# Substitutions in a nanobody directed at a Nif11-like leader peptide

A threonine on the target's first helix marks the meeting point of the starting nanobody's CDR2 and CDR3, both of which lean against it. The target is a Nif11-like leader peptide family natural product from Eubacteriales, possibly a single domain of it. All structures and outcomes here are computed, so every statement about binding is a prediction drawn from a modeled interface.

Target sequence: MATKEETKKIALKAIEDDAFRAELEKDPAKAASSIGITLSAEDVEAIKNQVESAKSAGSRESKSIFFI

Starting nanobody: QVQLVESGGGSVQAGGSLRLSCAASGTTSSINSLGWFRQAPGKEREGVAALNIGLGFTYYADSVKGRFTVSLDNAKNTVYLQMNSLKPEDTALYYCAAKVPPPGSSSYFALTTYWGQGTQVTVSA

Each step modifies the working design, the best found so far. Substituted positions belong to the binder, and their contact partners belong to the target. Numbering is sequential along each chain and follows no antibody scheme.

## CDR2 and CDR3 against the helices

Step 1 changes F to N at position 57, where the CDR2 ring lies along target K8, A11, L12 and I15, and A to F at position 110, which grazes A46. Predicted affinity decreases sharply. No reliable pose emerges, perhaps because a small polar amide covers this largely nonpolar patch poorly.

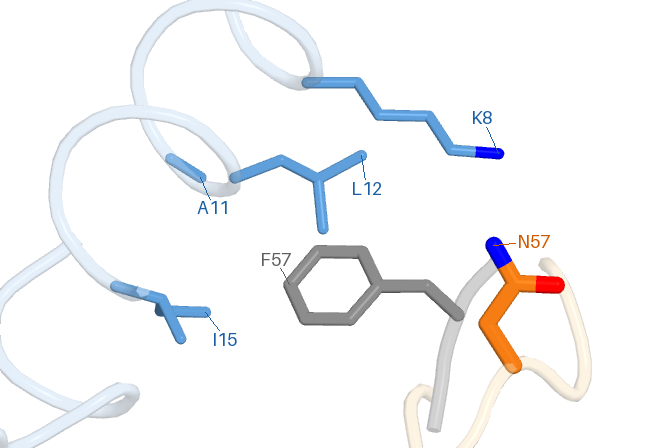
F to N at position 57, overlaid on the earlier pose near target K8, A11, L12 and I15 (old side chain gray, new orange, target blue). Throughout, dashed lines are the polar contacts of just the one model drawn; only those that persist from model to model count as bonds in the text.

Step 2 makes L to I at position 34, G to L at position 56 and F to W at position 109. Binder L34 has no steady partner, and the G56 backbone hydrogen-bonds to K8. Binder F109 nestles among T7, I10, D43, A46 and I47, its backbone bonded to Q50. The variant comes out far behind in the prediction. Tryptophan keeps most of those contacts, but the K8 bond disappears and binder F57 leaves A11 and I15, suggesting a displaced CDR2.

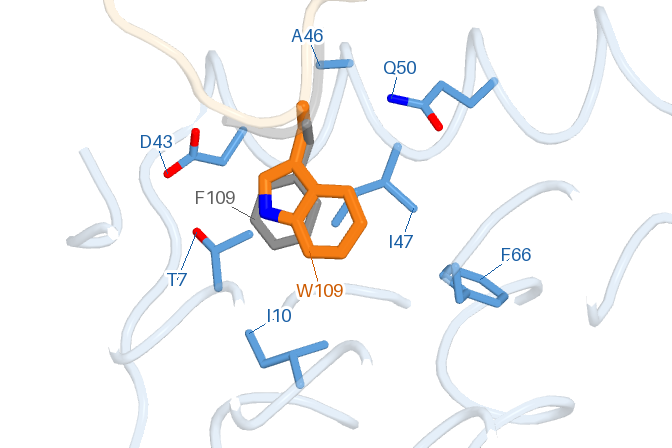
F to W at position 109, with target T7, I10, D43, I47 and F66.

Step 3 combines S to P at position 33, which lacks a steady contact; L to I at position 55, which rests on T7 and K8; and S to I at position 107, which hydrogen-bonds to D43. Predicted affinity is much lower. The pose is uncertain, though isoleucine clearly cannot replace serine's hydroxyl.

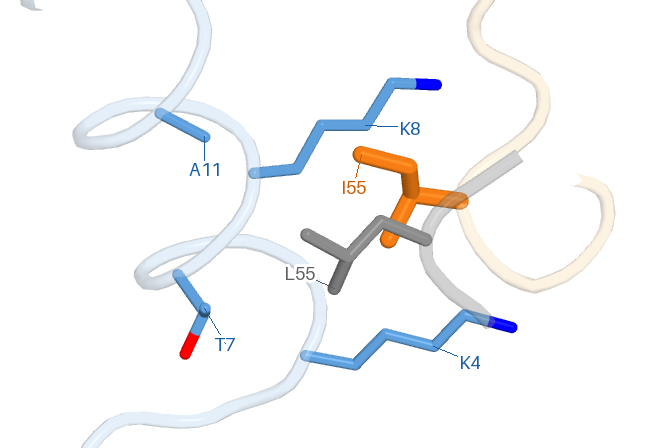
L to I at position 55, overlaid on the earlier pose near target T7 and K8.

Step 4 introduces G to L at position 35, which has no steady partner; S to K at position 107, the D43 partner; and F to S at position 109, the ring between the helices. The set is predicted to be highly damaging. The model finds no dependable pose, plausibly because serine leaves the groove around I10 and I47 unfilled.

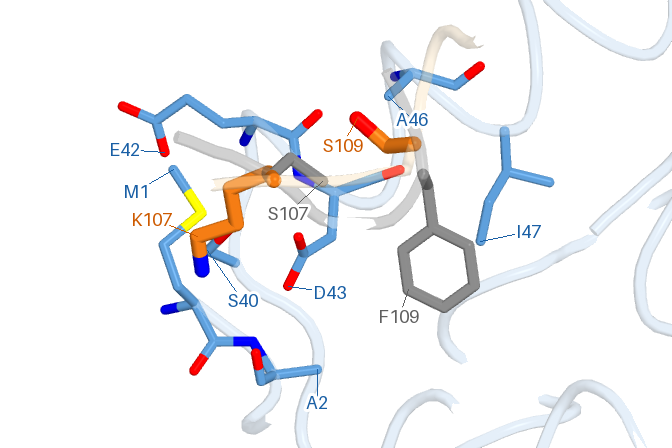
F to S at position 109 and S to K at position 107, overlaid on the earlier pose near target D43, A46 and I47.

Step 5 pairs L to I at position 34, outside the steady contacts, with Y to W at position 59, which touches I15. Predicted affinity decreases. Tryptophan still reaches I15, but binder F57 loses A11 and I15. The same loss accompanies I34 in step 2, so the larger ring need not be responsible.

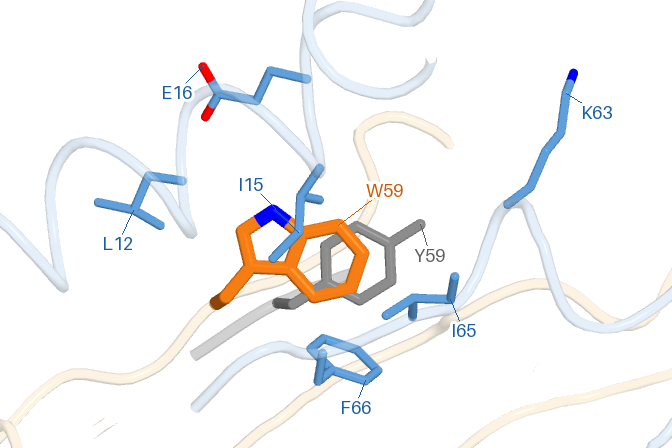
Y to W at position 59, with target L12, I15 and E16.

## The N-terminal end of the first helix

Step 6 makes G to A at position 54, whose backbone bonds to K4; P to A at position 101, which has no steady partner; and Y to L at position 108, which covers T3, K4 and T7. Predicted affinity increases, and this becomes the working design. The K4 bond persists, leucine retains K4 and T7, and binder framework residues F37 and W115 gain target I68 and A57, respectively. The smaller side chain may let the nanobody settle differently, although no substitution is tested alone.

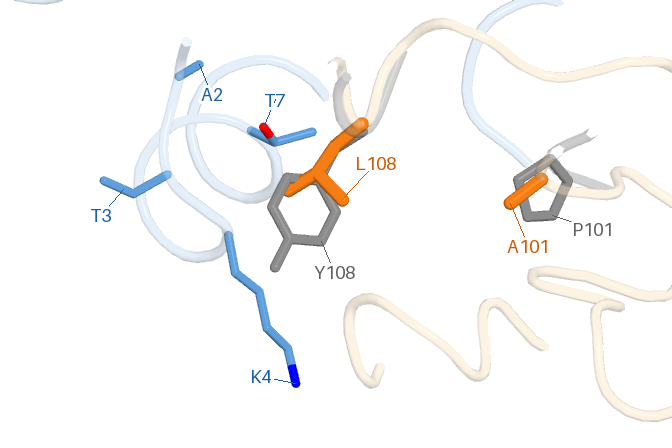
Y to L at position 108 and P to A at position 101, with target T3, K4 and T7.

Step 7 changes L to Y at position 55, which lies on T7 and K8; G to A at position 56, bonded to K8; and L to F at position 111, which brushes Q50. Predicted affinity is far lower. Phenylalanine gains Q50 and I68, but binder positions 54 to 56 lose their backbone bonds to K4 and K8, which probably outweighs that gain.

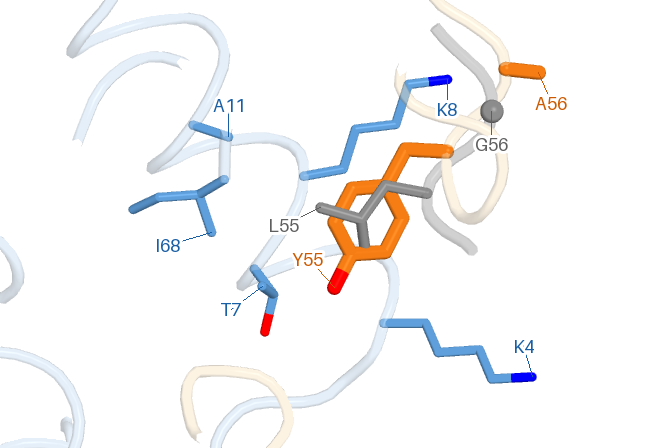
L to Y at position 55 and G to A at position 56, with target K4, T7 and K8.

Step 8 makes F to Y at position 57, on the patch from K8 to I15; S to V at position 107, beside E42 and D43; and F to M at position 109, in the groove. The variant comes out behind in the prediction. Tyrosine preserves the patch contacts, whereas valine loses the D43 bond and methionine misses I10 and A46. The cost therefore seems to lie in CDR3.

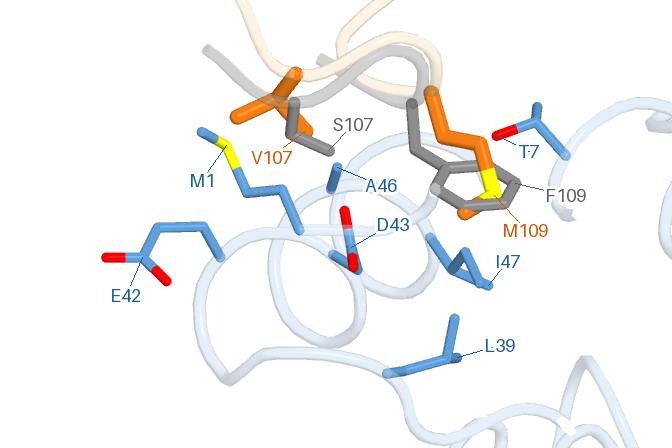
F to M at position 109 and S to V at position 107, with target M1, T7, D43 and I47.

Step 9 combines A to V at position 54, whose backbone bonds to K4, with P to V at position 102, which has no steady contact. The pair is predicted to be advantageous and is carried forward. Binder V54 only skims K4, and V102 finds no partner, so local contacts do not explain the gain. A shift at the target's C-terminus may contribute: binder F37 trades I65 and I68 for S64 and F67, and binder Y59 also reaches F67.

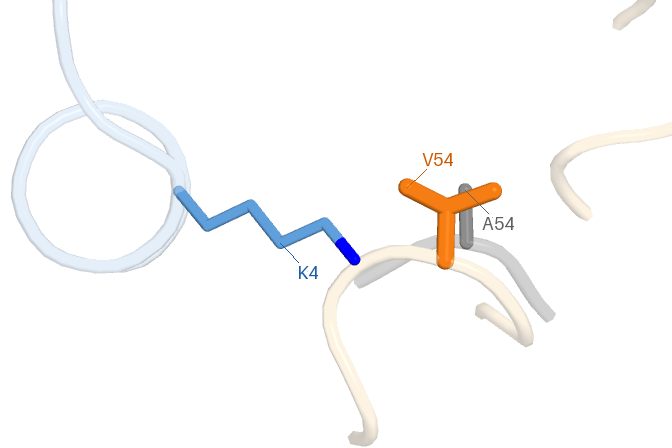
A to V at position 54, with target K4.

## The first helix, the acidic edge and the C-terminus

Step 10 changes L to R at position 55, which touches K4, T7, K8 and I68; F to W at position 57, spanning K8 to I15 and reaching I68; and T to N at position 113, which has no steady partner. Predicted affinity decreases greatly. Asparagine bonds to target S53, but tryptophan retains only K8 and arginine makes just glancing contact. A positive charge beside two lysines is probably unfavorable.

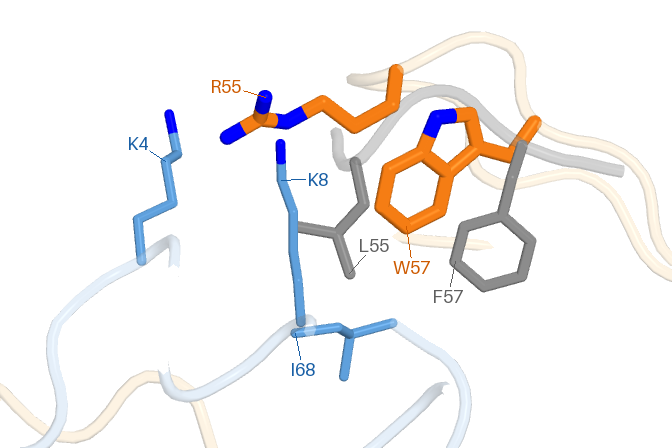
F to W at position 57 and L to R at position 55, with target K4, K8 and I68 and the old binder overlaid on the new pose.

Step 11 makes S to Y at position 105 and S to R at position 107, where the serines hydrogen-bond to E42 and D43, respectively. The prediction puts this variant far behind. Both bonds vanish, and arginine merely grazes M1 despite the acids nearby. Short hydroxyl side chains appear to fit this edge better.

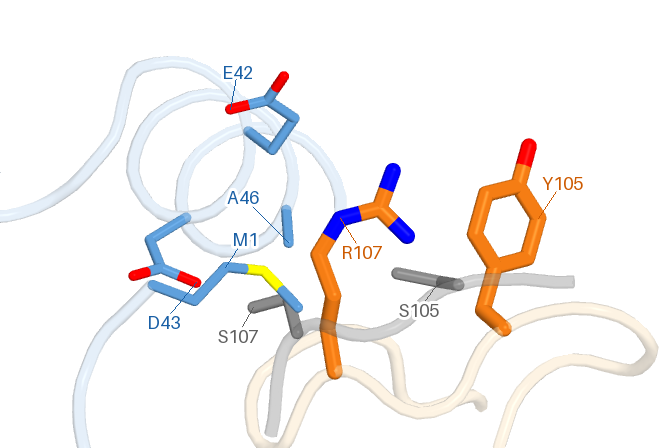
S to R at position 107 and S to Y at position 105, with target M1, E42 and D43.

Step 12 introduces V to D at position 54, which skims K4; Y to L at position 59, against I15 and F67; and L to Q at position 111, against I68. Predicted affinity is much lower. Aspartate forms a salt bridge with K4, yet positions 59 and 111 give up F67 and I68, and binder L55 and G56 lose K8. The ion pair apparently cannot offset these losses.

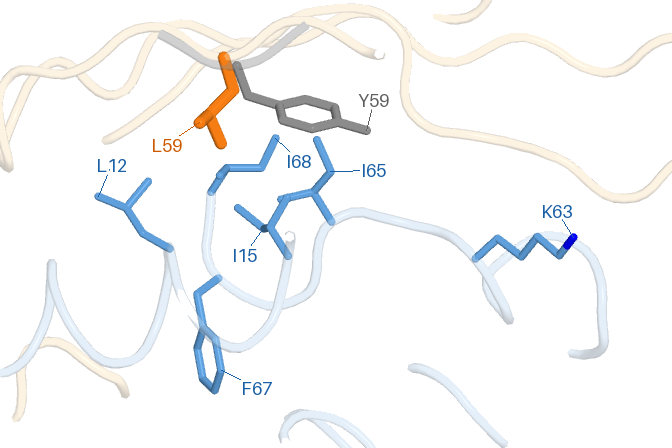
Y to L at position 59, with target L12, I15 and F67.

Step 13 makes S to N at position 33 and L to G at position 111, both touching I68, along with S to G at position 107, the D43 partner. These are predicted to be severely damaging. No trustworthy pose results; the glycines remove contacting side chains and may also loosen CDR3.

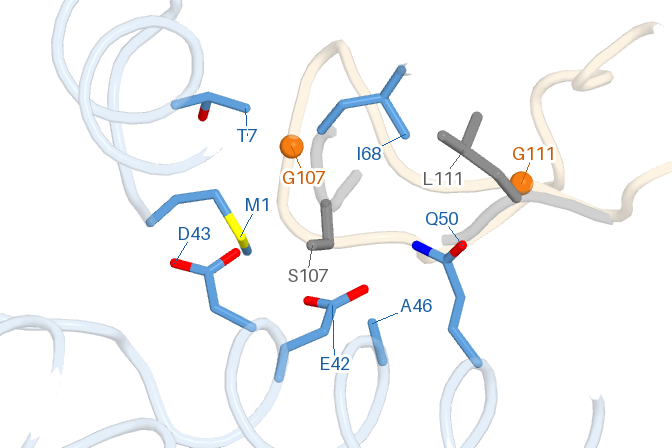
S to G at position 107 and L to G at position 111, overlaid on the earlier pose near target D43 and I68.

Step 14 changes N to S at position 52, which touches I68 and bonds to its backbone; Y to R at position 59, against I15 and F67; and A to V at position 110, which grazes A46. Predicted affinity decreases markedly. Serine keeps the bond but loses the packing, and arginine releases F67, so thinner coverage of the hydrophobic C-terminus is a plausible cause.

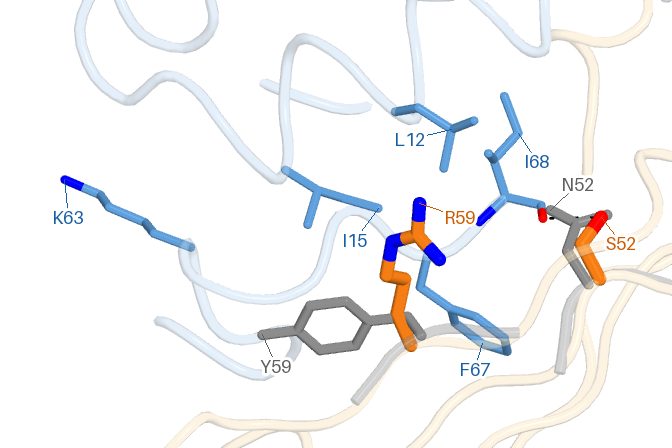
Y to R at position 59 and N to S at position 52, with target I15, F67 and I68.

Step 15 makes S to A at position 33, against I68; V to A at position 54, which skims K4; and G to D at position 56, bonded to K8. Predicted affinity is higher, and the working design adopts all three. Both alanines keep their contacts, and aspartate adds a salt bridge to K4 while retaining the K8 bond, unlike leucine or alanine in earlier variants. Charge pairing likely helps, but binder F37, Y59 and K99 also gain I68, E16 and I65, respectively.

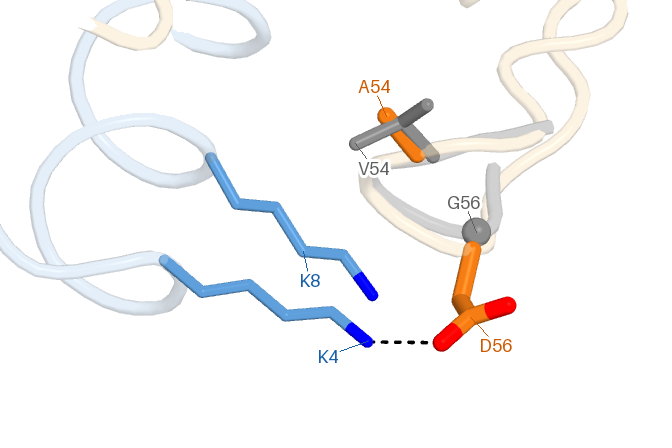
G to D at position 56 and V to A at position 54, with target K4 and K8.

Step 16 combines G to P at position 35, which brushes I68; F to L at position 57, on the patch from K8 to I15; and L to I at position 111, which brushes Q50. The variant falls far behind in the prediction. Proline reaches F67, but leucine misses A11 and I15, and binder D56 loses its K8 bond. Leucine may be too small to span the patch.

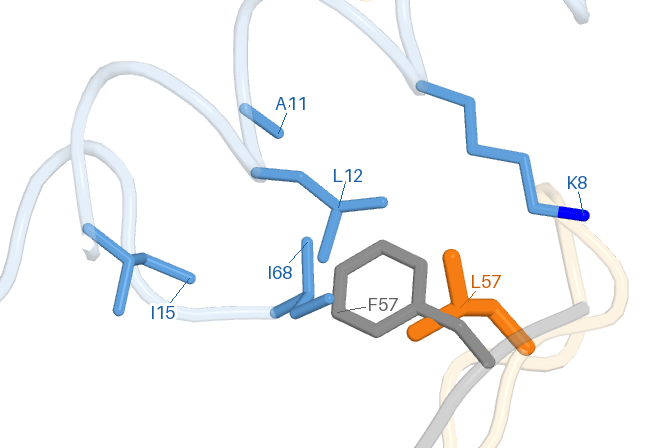
F to L at position 57, with target K8, A11, L12, I15 and I68.

## The complete interface

The best design is that of step 15, with a confidently modeled interface and much higher predicted affinity than the start. It carries A33, A54, D56, A101, V102 and L108.

Final nanobody: QVQLVESGGGSVQAGGSLRLSCAASGTTSSINALGWFRQAPGKEREGVAALNIALDFTYYADSVKGRFTVSLDNAKNTVYLQMNSLKPEDTALYYCAAKVAVPGSSSLFALTTYWGQGTQVTVSA

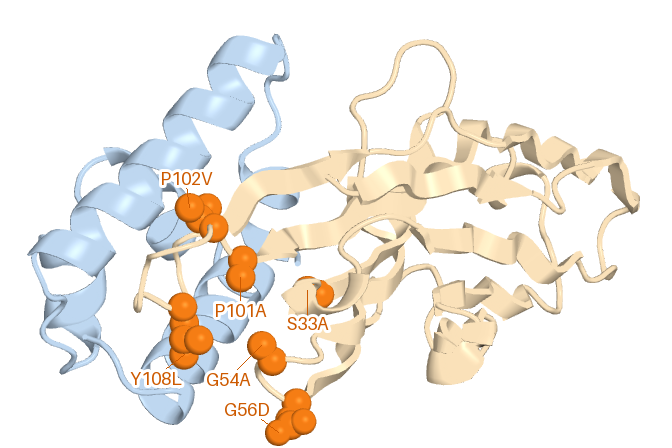
The final complex, with the target pale blue, the binder pale orange and side chains that differ from the start as orange spheres.

The predictions favor two phenylalanine anchors: binder F57 across target K8, A11, L12 and I15, and binder F109 among T7, I10, L39, D43 and I47, with its backbone bonded to Q50. They also favor leucines at positions 55 and 108 against T7, an acid at position 56 that pairs with K4 while preserving the K8 bond, and a small hydroxyl at position 107 for D43. Binder Y59 links I15 to F67, while A33, F37, A50 and K99 help cover the target's C-terminus.

The features to avoid, according to the predictions, are positive charge at position 55, bulk or a missing hydroxyl at position 107, resized anchors, and new contacts gained at the expense of CDR2's hold on the first helix. Because the substitutions are tested in groups, these preferences remain inferences.